# Minibinder variants against a KTSC domain-containing protein

The target was a KTSC domain-containing protein from Morganellaceae.

Target sequence: MFKHHVNSPNIYTIGYDNETKVLEINFISNRTIKYINVPLINYQRLTVAKDKEHYIEKYINNKYLKIKDC

Starting binder sequence: SLFSKKSLKMIKEFIKEMEEMVDEMEGKDEAKDTGEAFAKNSIENGMISKEDVKIFLNMLDAAFKAGKDQKEFVKELKKLIDVAENA

A model of the two together, with the target as the first chain:
């Protein structure tokens, strides 16, 4: 899984595993959210979005099942 | 074919996924930027060679200039891929 730093107020890193289709969001607060069955294209659109938190809320959060690592 | 079999498979799968989401995209700028992100990730993961990515990036630029919106961008890109496959 490749993880990269993003320039976002609350997000530390974004990672994606193309074999498992899992999108991982690591927050600055040390929270992690994983979204399952995320198509590669949706990850790639996220990487180029200017407002990544808005993109996640609009196109990811309500479309794919999520697992919170609490 | 201008692409290796592996590269062509990866590119065709990406275009199919983009076509399925094309109506959600905000314009051809997002479509082109998304294609460039795919190319960058493919090099980083070792999935597509630098040579094949260079060809694909030129196709993204050509499709961007030819289409007036994201739907036409995908249509033009598919044409370019078909030409490259049969070359």

All structures and outcomes here came from a structure prediction model, not from measurement, and real binding may differ.

## The Ile41 patch and Arg45

Trial 1 applied M21F/T34I to the starting binder, the first parent. Met21 in helix 1 had rested against target Ile41 and Asn42, and Thr34 in helix 2 against target Ile41, Gln44 and Arg45. The variant underperformed in silico and could not be placed reliably on the target. Two larger side chains may have crowded Ile41, but this trial could not separate their effects.

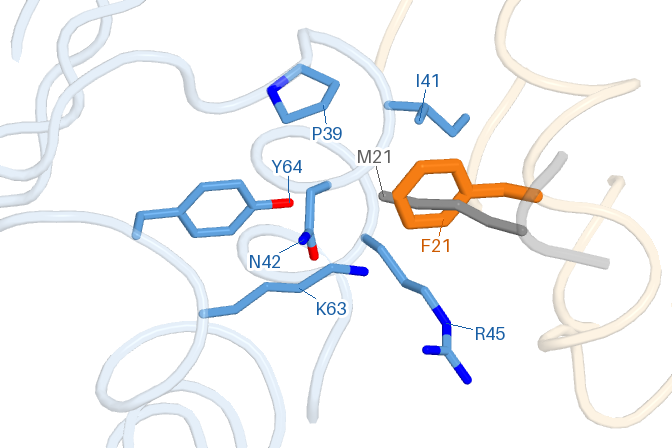
M21F beside target Pro39, Ile41 and Asn42, with the old side chain gray, the new one orange and target residues blue. In every panel, a dashed line is a polar contact in that particular model; the description keeps to bonds found in a majority of the models.

Trial 2 paired the same change with another, as M21F/I81F. Met21 again started out against target Ile41 and Asn42, while Ile81 in helix 4 had no lasting target contact. Predicted affinity increased greatly, and the variant became the parent. Phe21 kept both contacts and added target Pro39, binder Ala37 gained target Gln44, and Phe81 stayed off the interface. Aromatic rings pack well against proline and isoleucine, which makes Phe21 a plausible cause, although Phe81 may have helped through the binder's fold.

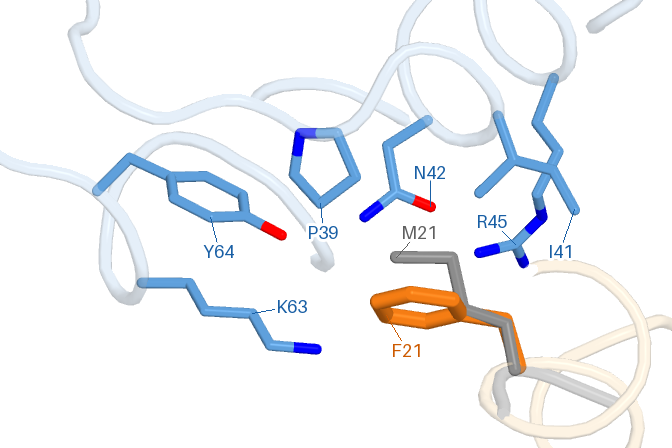
M21F with target Pro39, Ile41, Asn42 and Arg45.

Trial 3 was M10H/F21L, both in helix 1. Met10 had no consistent target partner, whereas Phe21 covered target Pro39, Ile41 and Asn42. The variant underperformed the parent by a wide margin in silico. Leu21 reached only Ile41, binder Thr34 lost its own contact with that residue, and His10 found no partner. Leucine probably covered too little of the patch, though histidine may have carried a separate cost.

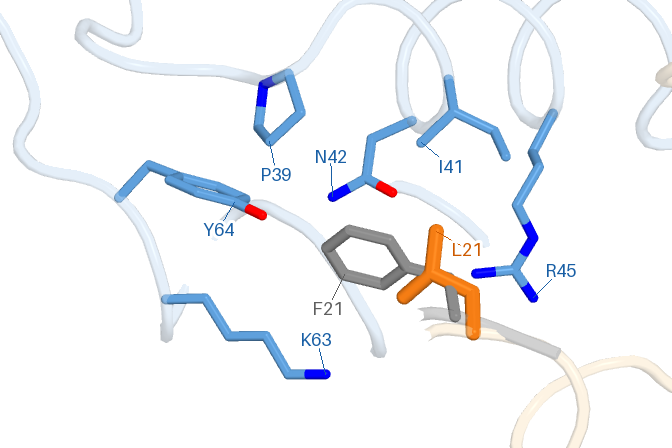
F21L with target Pro39, Ile41 and Asn42.

Trial 4, E30K, reversed the charge of a helix 2 glutamate that formed a salt bridge with target Arg45. Predicted affinity decreased sharply, and the model found no convincing complex. The likely reason was that lysine removed an attraction and put a positive charge beside the arginine.

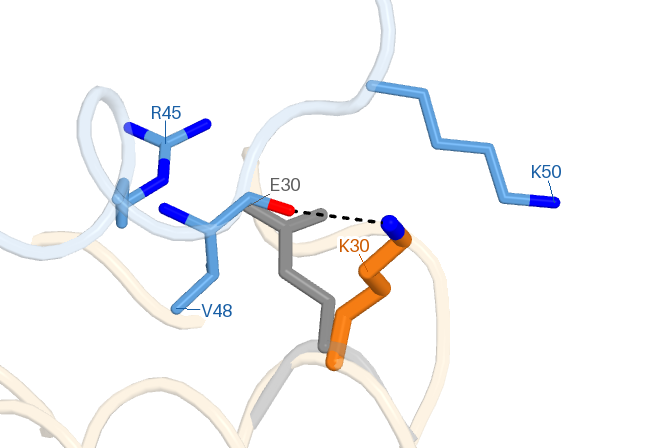
E30K with target Arg45, Val48 and Lys50.

Trial 5 combined F14M/E26I. Phe14 in helix 1 lay against target Ile41, and the binder's loop residue Glu26 only grazed target Tyr59. A large decrease in predicted affinity followed, with no dependable binding arrangement. Either the loss of aromatic packing or a hydrophobic, branched residue in the loop could have been responsible.

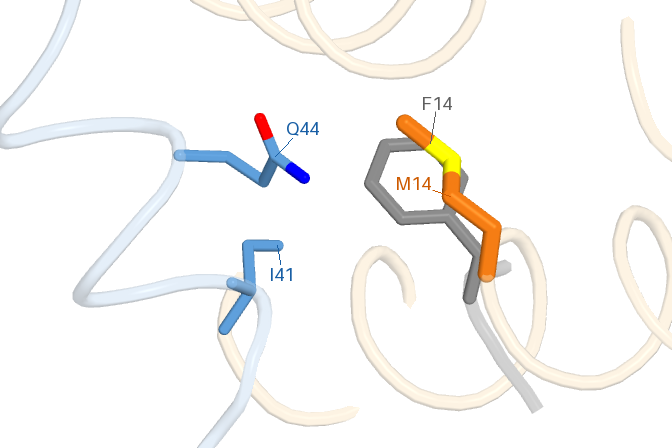
F14M with target Ile41 and Gln44.

## The Val48 edge and the helices behind the interface

Trial 6, D33K, reversed the charge of a helix 2 aspartate that leaned on target Val48. Predicted affinity was essentially unchanged, and the parent was kept. Lys33 touched the same valine. Unlike Glu30, this residue had a nonpolar partner, which probably made the sign of its charge unimportant.

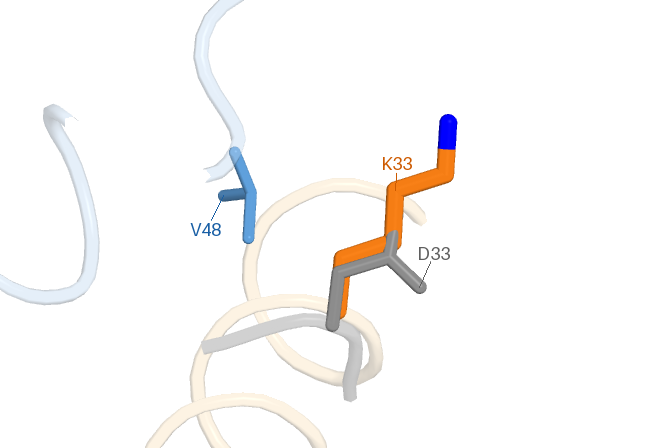
D33K with target Val48.

Trial 7, V53A/V83E, replaced valines in helices 3 and 4, neither in regular contact with the target. The variant outperformed the parent in silico and replaced it. Neither new residue joined the interface, and binder Ala37 lost its packing against target Gln44, so the contacts did not explain the gain. An effect on the binder's fold or overall charge was possible.

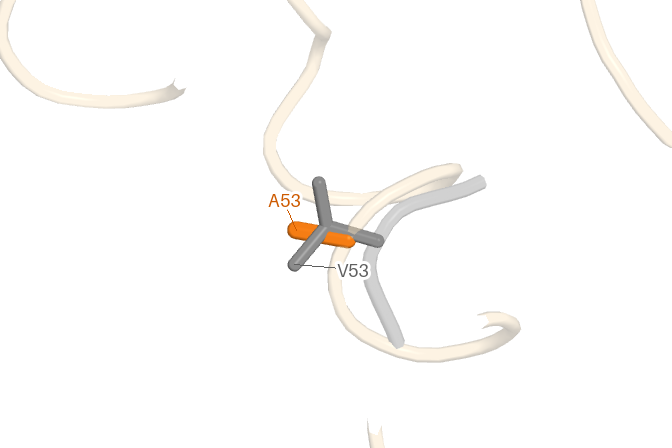
V53A, with no target residue near enough to be drawn.

## The Ile41 backbone and the flanking contacts

Trial 8 made the single change E17M. Glu17 in helix 1 both packed against target Ile41 and formed a hydrogen bond to its backbone. Predicted affinity decreased steeply, and the binder's position became uncertain. Methionine has a similar reach but no carboxylate, which suggested that the hydrogen bond mattered beyond the packing.

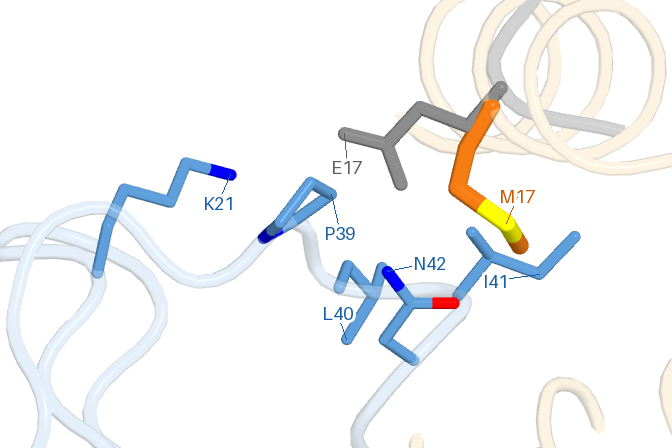
E17M, overlaid on the parent's pose, with target Pro39, Leu40 and Ile41.

Trial 9 was E17L/N45V, replacing that same glutamate and a helix 2 asparagine that touched target Phe2. This variant underperformed in silico. Leu17 still met target Ile41 but made no hydrogen bond, and Val45 lost Phe2. Binder Glu26 picked up a salt bridge to target Lys58 and a hydrogen bond to target Tyr59, apparently too little to offset the losses.

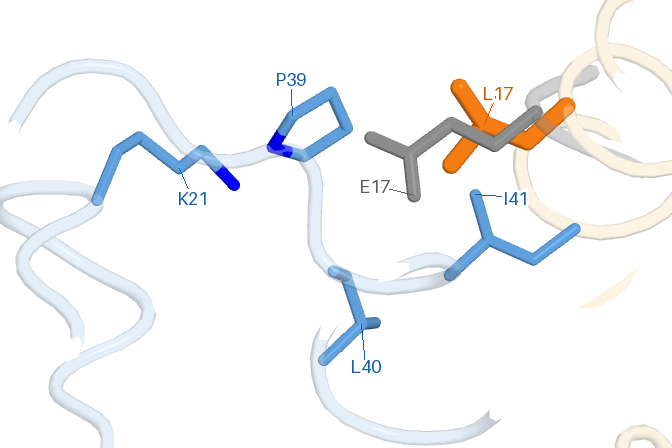
E17L with target Lys21, Pro39, Leu40 and Ile41.

Trial 10 introduced E24G/A37V. Glu24 in helix 1 had salt bridges to target Arg45 and Lys63, a backbone hydrogen bond to Arg45, and packing against Tyr59. Ala37 in helix 2 just brushed target Gln44, Thr47 and Val48. The pair underperformed heavily in silico and gave no trustworthy complex. Glycine cannot form those salt bridges and tends to loosen helices, a likely explanation, although crowding by valine could also have contributed.

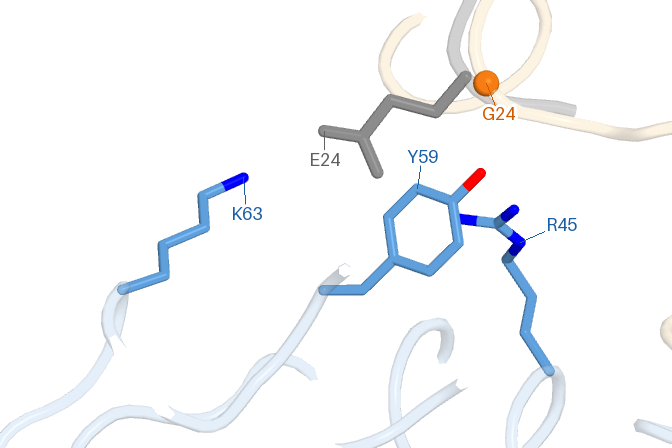
E24G with target Arg45, Tyr59 and Lys63.

In trial 11, E17Y/M47Q replaced the glutamate bonded to the target's Ile41 backbone and a loop methionine lying against target Phe2. Predicted affinity decreased greatly, and no clear binding mode emerged. Tyrosine may have been too bulky to reproduce the glutamate's hydrogen bond, and glutamine would offer Phe2 a more polar neighbour.

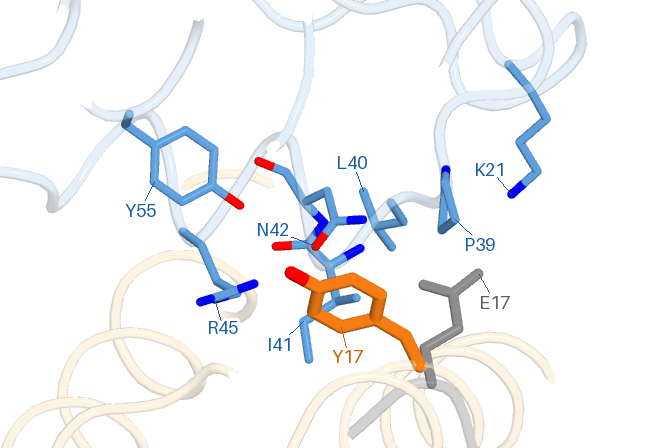
E17Y, overlaid on the parent's pose, with target Pro39, Leu40, Ile41 and Asn42.

Trial 12 was E17Y/F38V. Besides Glu17 at target Ile41, it altered Phe38 in helix 2, which contacted target Leu40 and Gln44 and made a backbone hydrogen bond to the latter. The variant strongly underperformed in silico. The binder adopted a different pose, with Tyr17 against target Asn10, Phe27 and Ser29, hydrogen-bonded to that serine, and Val38 against target Pro9. Removing both original side chains probably left too little to hold it in its former position.

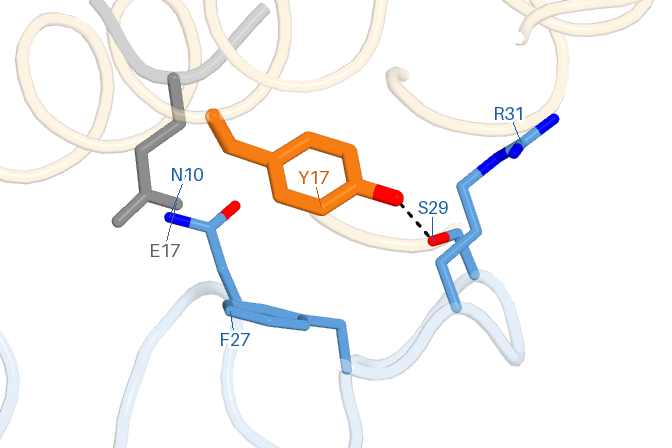
E17Y, with the parent overlaid on the variant's pose, beside target Asn10, Phe27, Ser29 and Arg31.

## The target helix from Leu40 to Val48

Trial 13, T34V, exchanged a hydroxyl for a methyl group on a binder residue that, in this parent, touched target Gln44 and Arg45. Predicted affinity decreased. Val34 contacted target Ile41 and Arg45 but not Gln44, and binder Phe14 lost Ile41. Since threonine and valine are similar in shape, the hydroxyl probably suited these polar neighbours better, a reading also consistent with the isoleucine in trial 1.

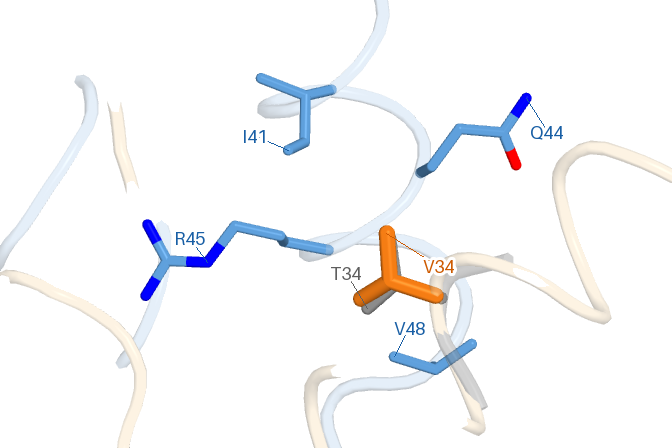
T34V with target Ile41, Gln44, Arg45 and Val48.

Trial 14 enlarged two binder residues through M25F/A37L. Met25 in the loop sat against target Ile41 and Arg45, and Ala37 lightly touched target Gln44, Thr47 and Val48. The result was a large decrease in predicted affinity. Phe25 kept the same partners and Leu37 packed more fully against those of alanine, so the contacts alone did not account for it. The added bulk may have strained a close fit.

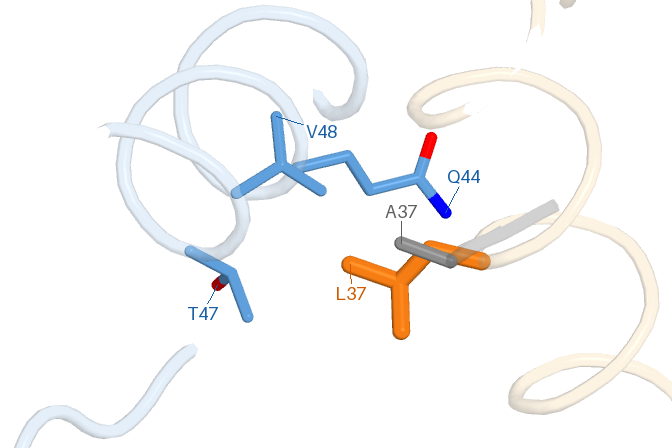
A37L with target Gln44, Thr47 and Val48.

Trial 15, E17V/N45V, put valine in place of both Glu17, at the target's Ile41 backbone, and Asn45, at target Phe2. In silico it underperformed the parent severely, and its placement was unresolved. Valine cannot make the glutamate's hydrogen bond and is a mediocre helix former. The drop was larger than with E17L/N45V, suggesting that valine suited position 17 even less than leucine.

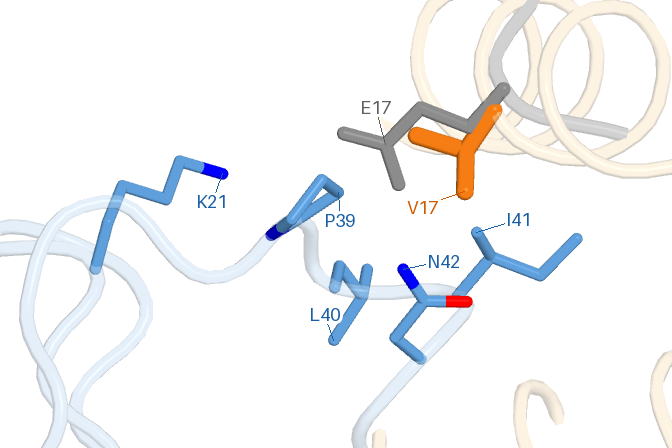
E17V, overlaid on the parent's pose, with target Pro39, Leu40 and Ile41.

## The Asn18 and Lys21 rim and the central patch

Trial 16 was E13P, at a helix 1 glutamate that formed a salt bridge with target Lys21. Predicted affinity increased, and this variant became the parent. Pro13 had no persistent target contact, while binder Glu26 gained a hydrogen bond to target Tyr59. Proline usually disturbs a helix, and here it may have adjusted how helix 1 and the following loop met the target. Its local contacts offered no explanation.

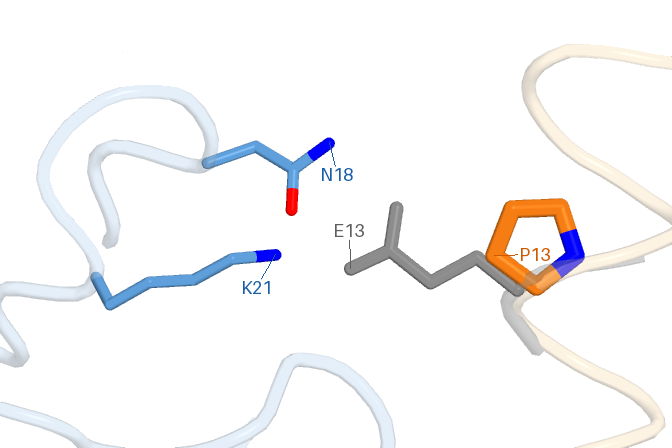
E13P with target Asn18 and Lys21.

Trial 17 combined M10L/E30D. Binder Met10 skimmed target Asn18 and Leu40, and Glu30 paired with target Arg45. The variant underperformed by a large margin in silico. Leu10 kept the faint contacts and Asp30 kept the salt bridge, but binder Phe21 lost target Asn42, and binder Met25 lost target Ile41 and Arg45. Meanwhile binder Glu17 gained target Pro39 and Leu40, and binder Ala37 gained target Gln44. The shorter aspartate may have held its bridge at the expense of the surrounding fit, though its effect was not isolated.

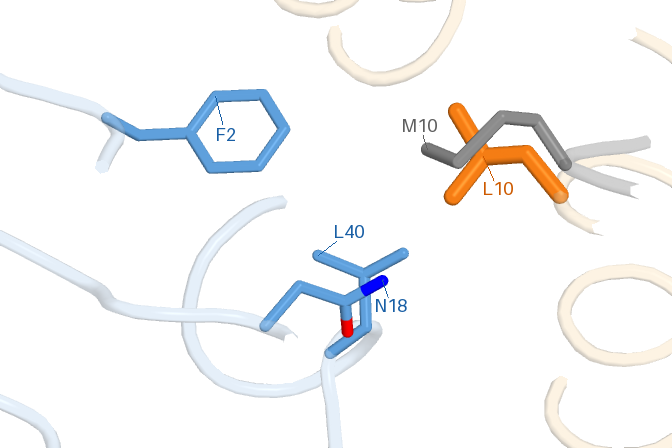
M10L with target Phe2, Asn18 and Leu40.

Trial 18, F21Y/E30D, added a hydroxyl to the ring covering target Pro39, Ile41 and Asn42, and again shortened the acid paired with target Arg45. Predicted affinity decreased markedly, ending far below the parent's. Tyr21 lost Asn42, Asp30 retained the salt bridge, and binder Phe14 gained target Leu40 and Gln44. Both variants with Asp30 fared poorly, hinting that length mattered there as well as charge, but the tyrosine hydroxyl could also have fitted badly.

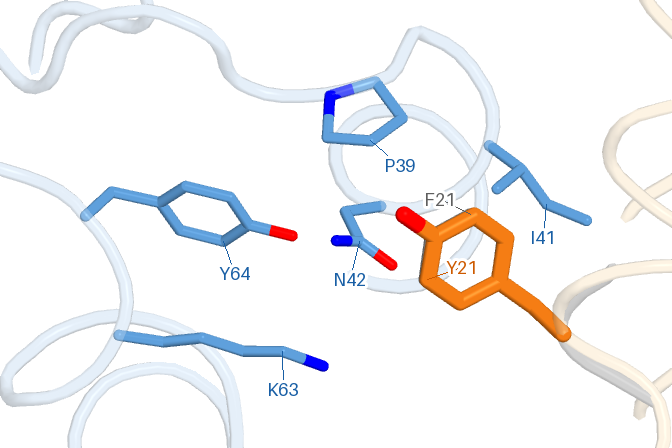
F21Y with target Pro39, Ile41, Asn42, Lys63 and Tyr64.

## The whole interface

The best design came from trial 16 and carried E13P/M21F/V53A/I81F/V83E. It far outperformed the starting binder in silico, and its interface was predicted with confidence.

Final binder sequence: SLFSKKSLKMIKPFIKEMEEFVDEMEGKDEAKDTGEAFAKNSIENGMISKEDAKIFLNMLDAAFKAGKDQKEFVKELKKLFDEAENA

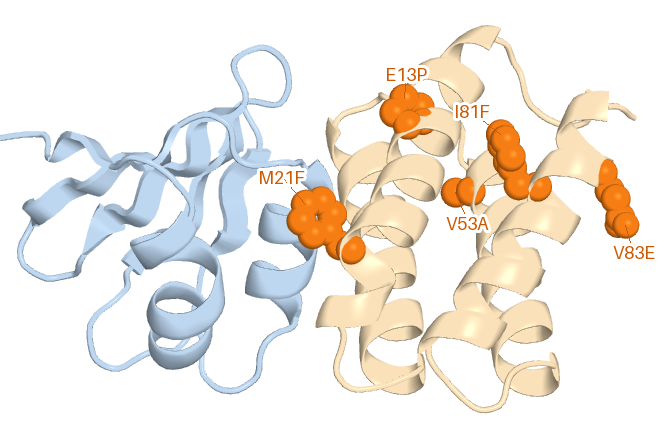
The final complex, with the target pale blue, the binder pale orange and side chains that differ from the start as orange spheres.

The predictions favored a hydrophobic cluster around target Ile41, formed by binder Phe14, Met18, Phe21 and Met25, with Phe38 alongside on target Leu40 and Gln44. The best variants had phenylalanine at position 21, spanning target Pro39, Ile41 and Asn42. Around this cluster they favored specific polar groups: Glu17 for hydrogen bonds to the target backbone at Leu40 and Ile41, Glu24 for target Arg45 and Lys63, Glu30 for target Arg45, and the small, polar Thr34 beside target Gln44. At the edges, binder Glu26 bonded to target Tyr59, binder Asn41 and Asn45 lay against target Phe2, and position 33 accepted either charge.

Single changes argued against methionine at binder position 17, lysine at 30 and valine at 34. Paired changes, with less certainty, argued against other hydrophobic or aromatic residues at 17, leucine or tyrosine at 21, glycine at 24, a shorter acid at 30, more bulk at 25 and 37, and loss of the rings at 14 and 38. Overall, the predictions favored close packing on target Ile41, with glutamates placed to reach its backbone and the nearby positive charges.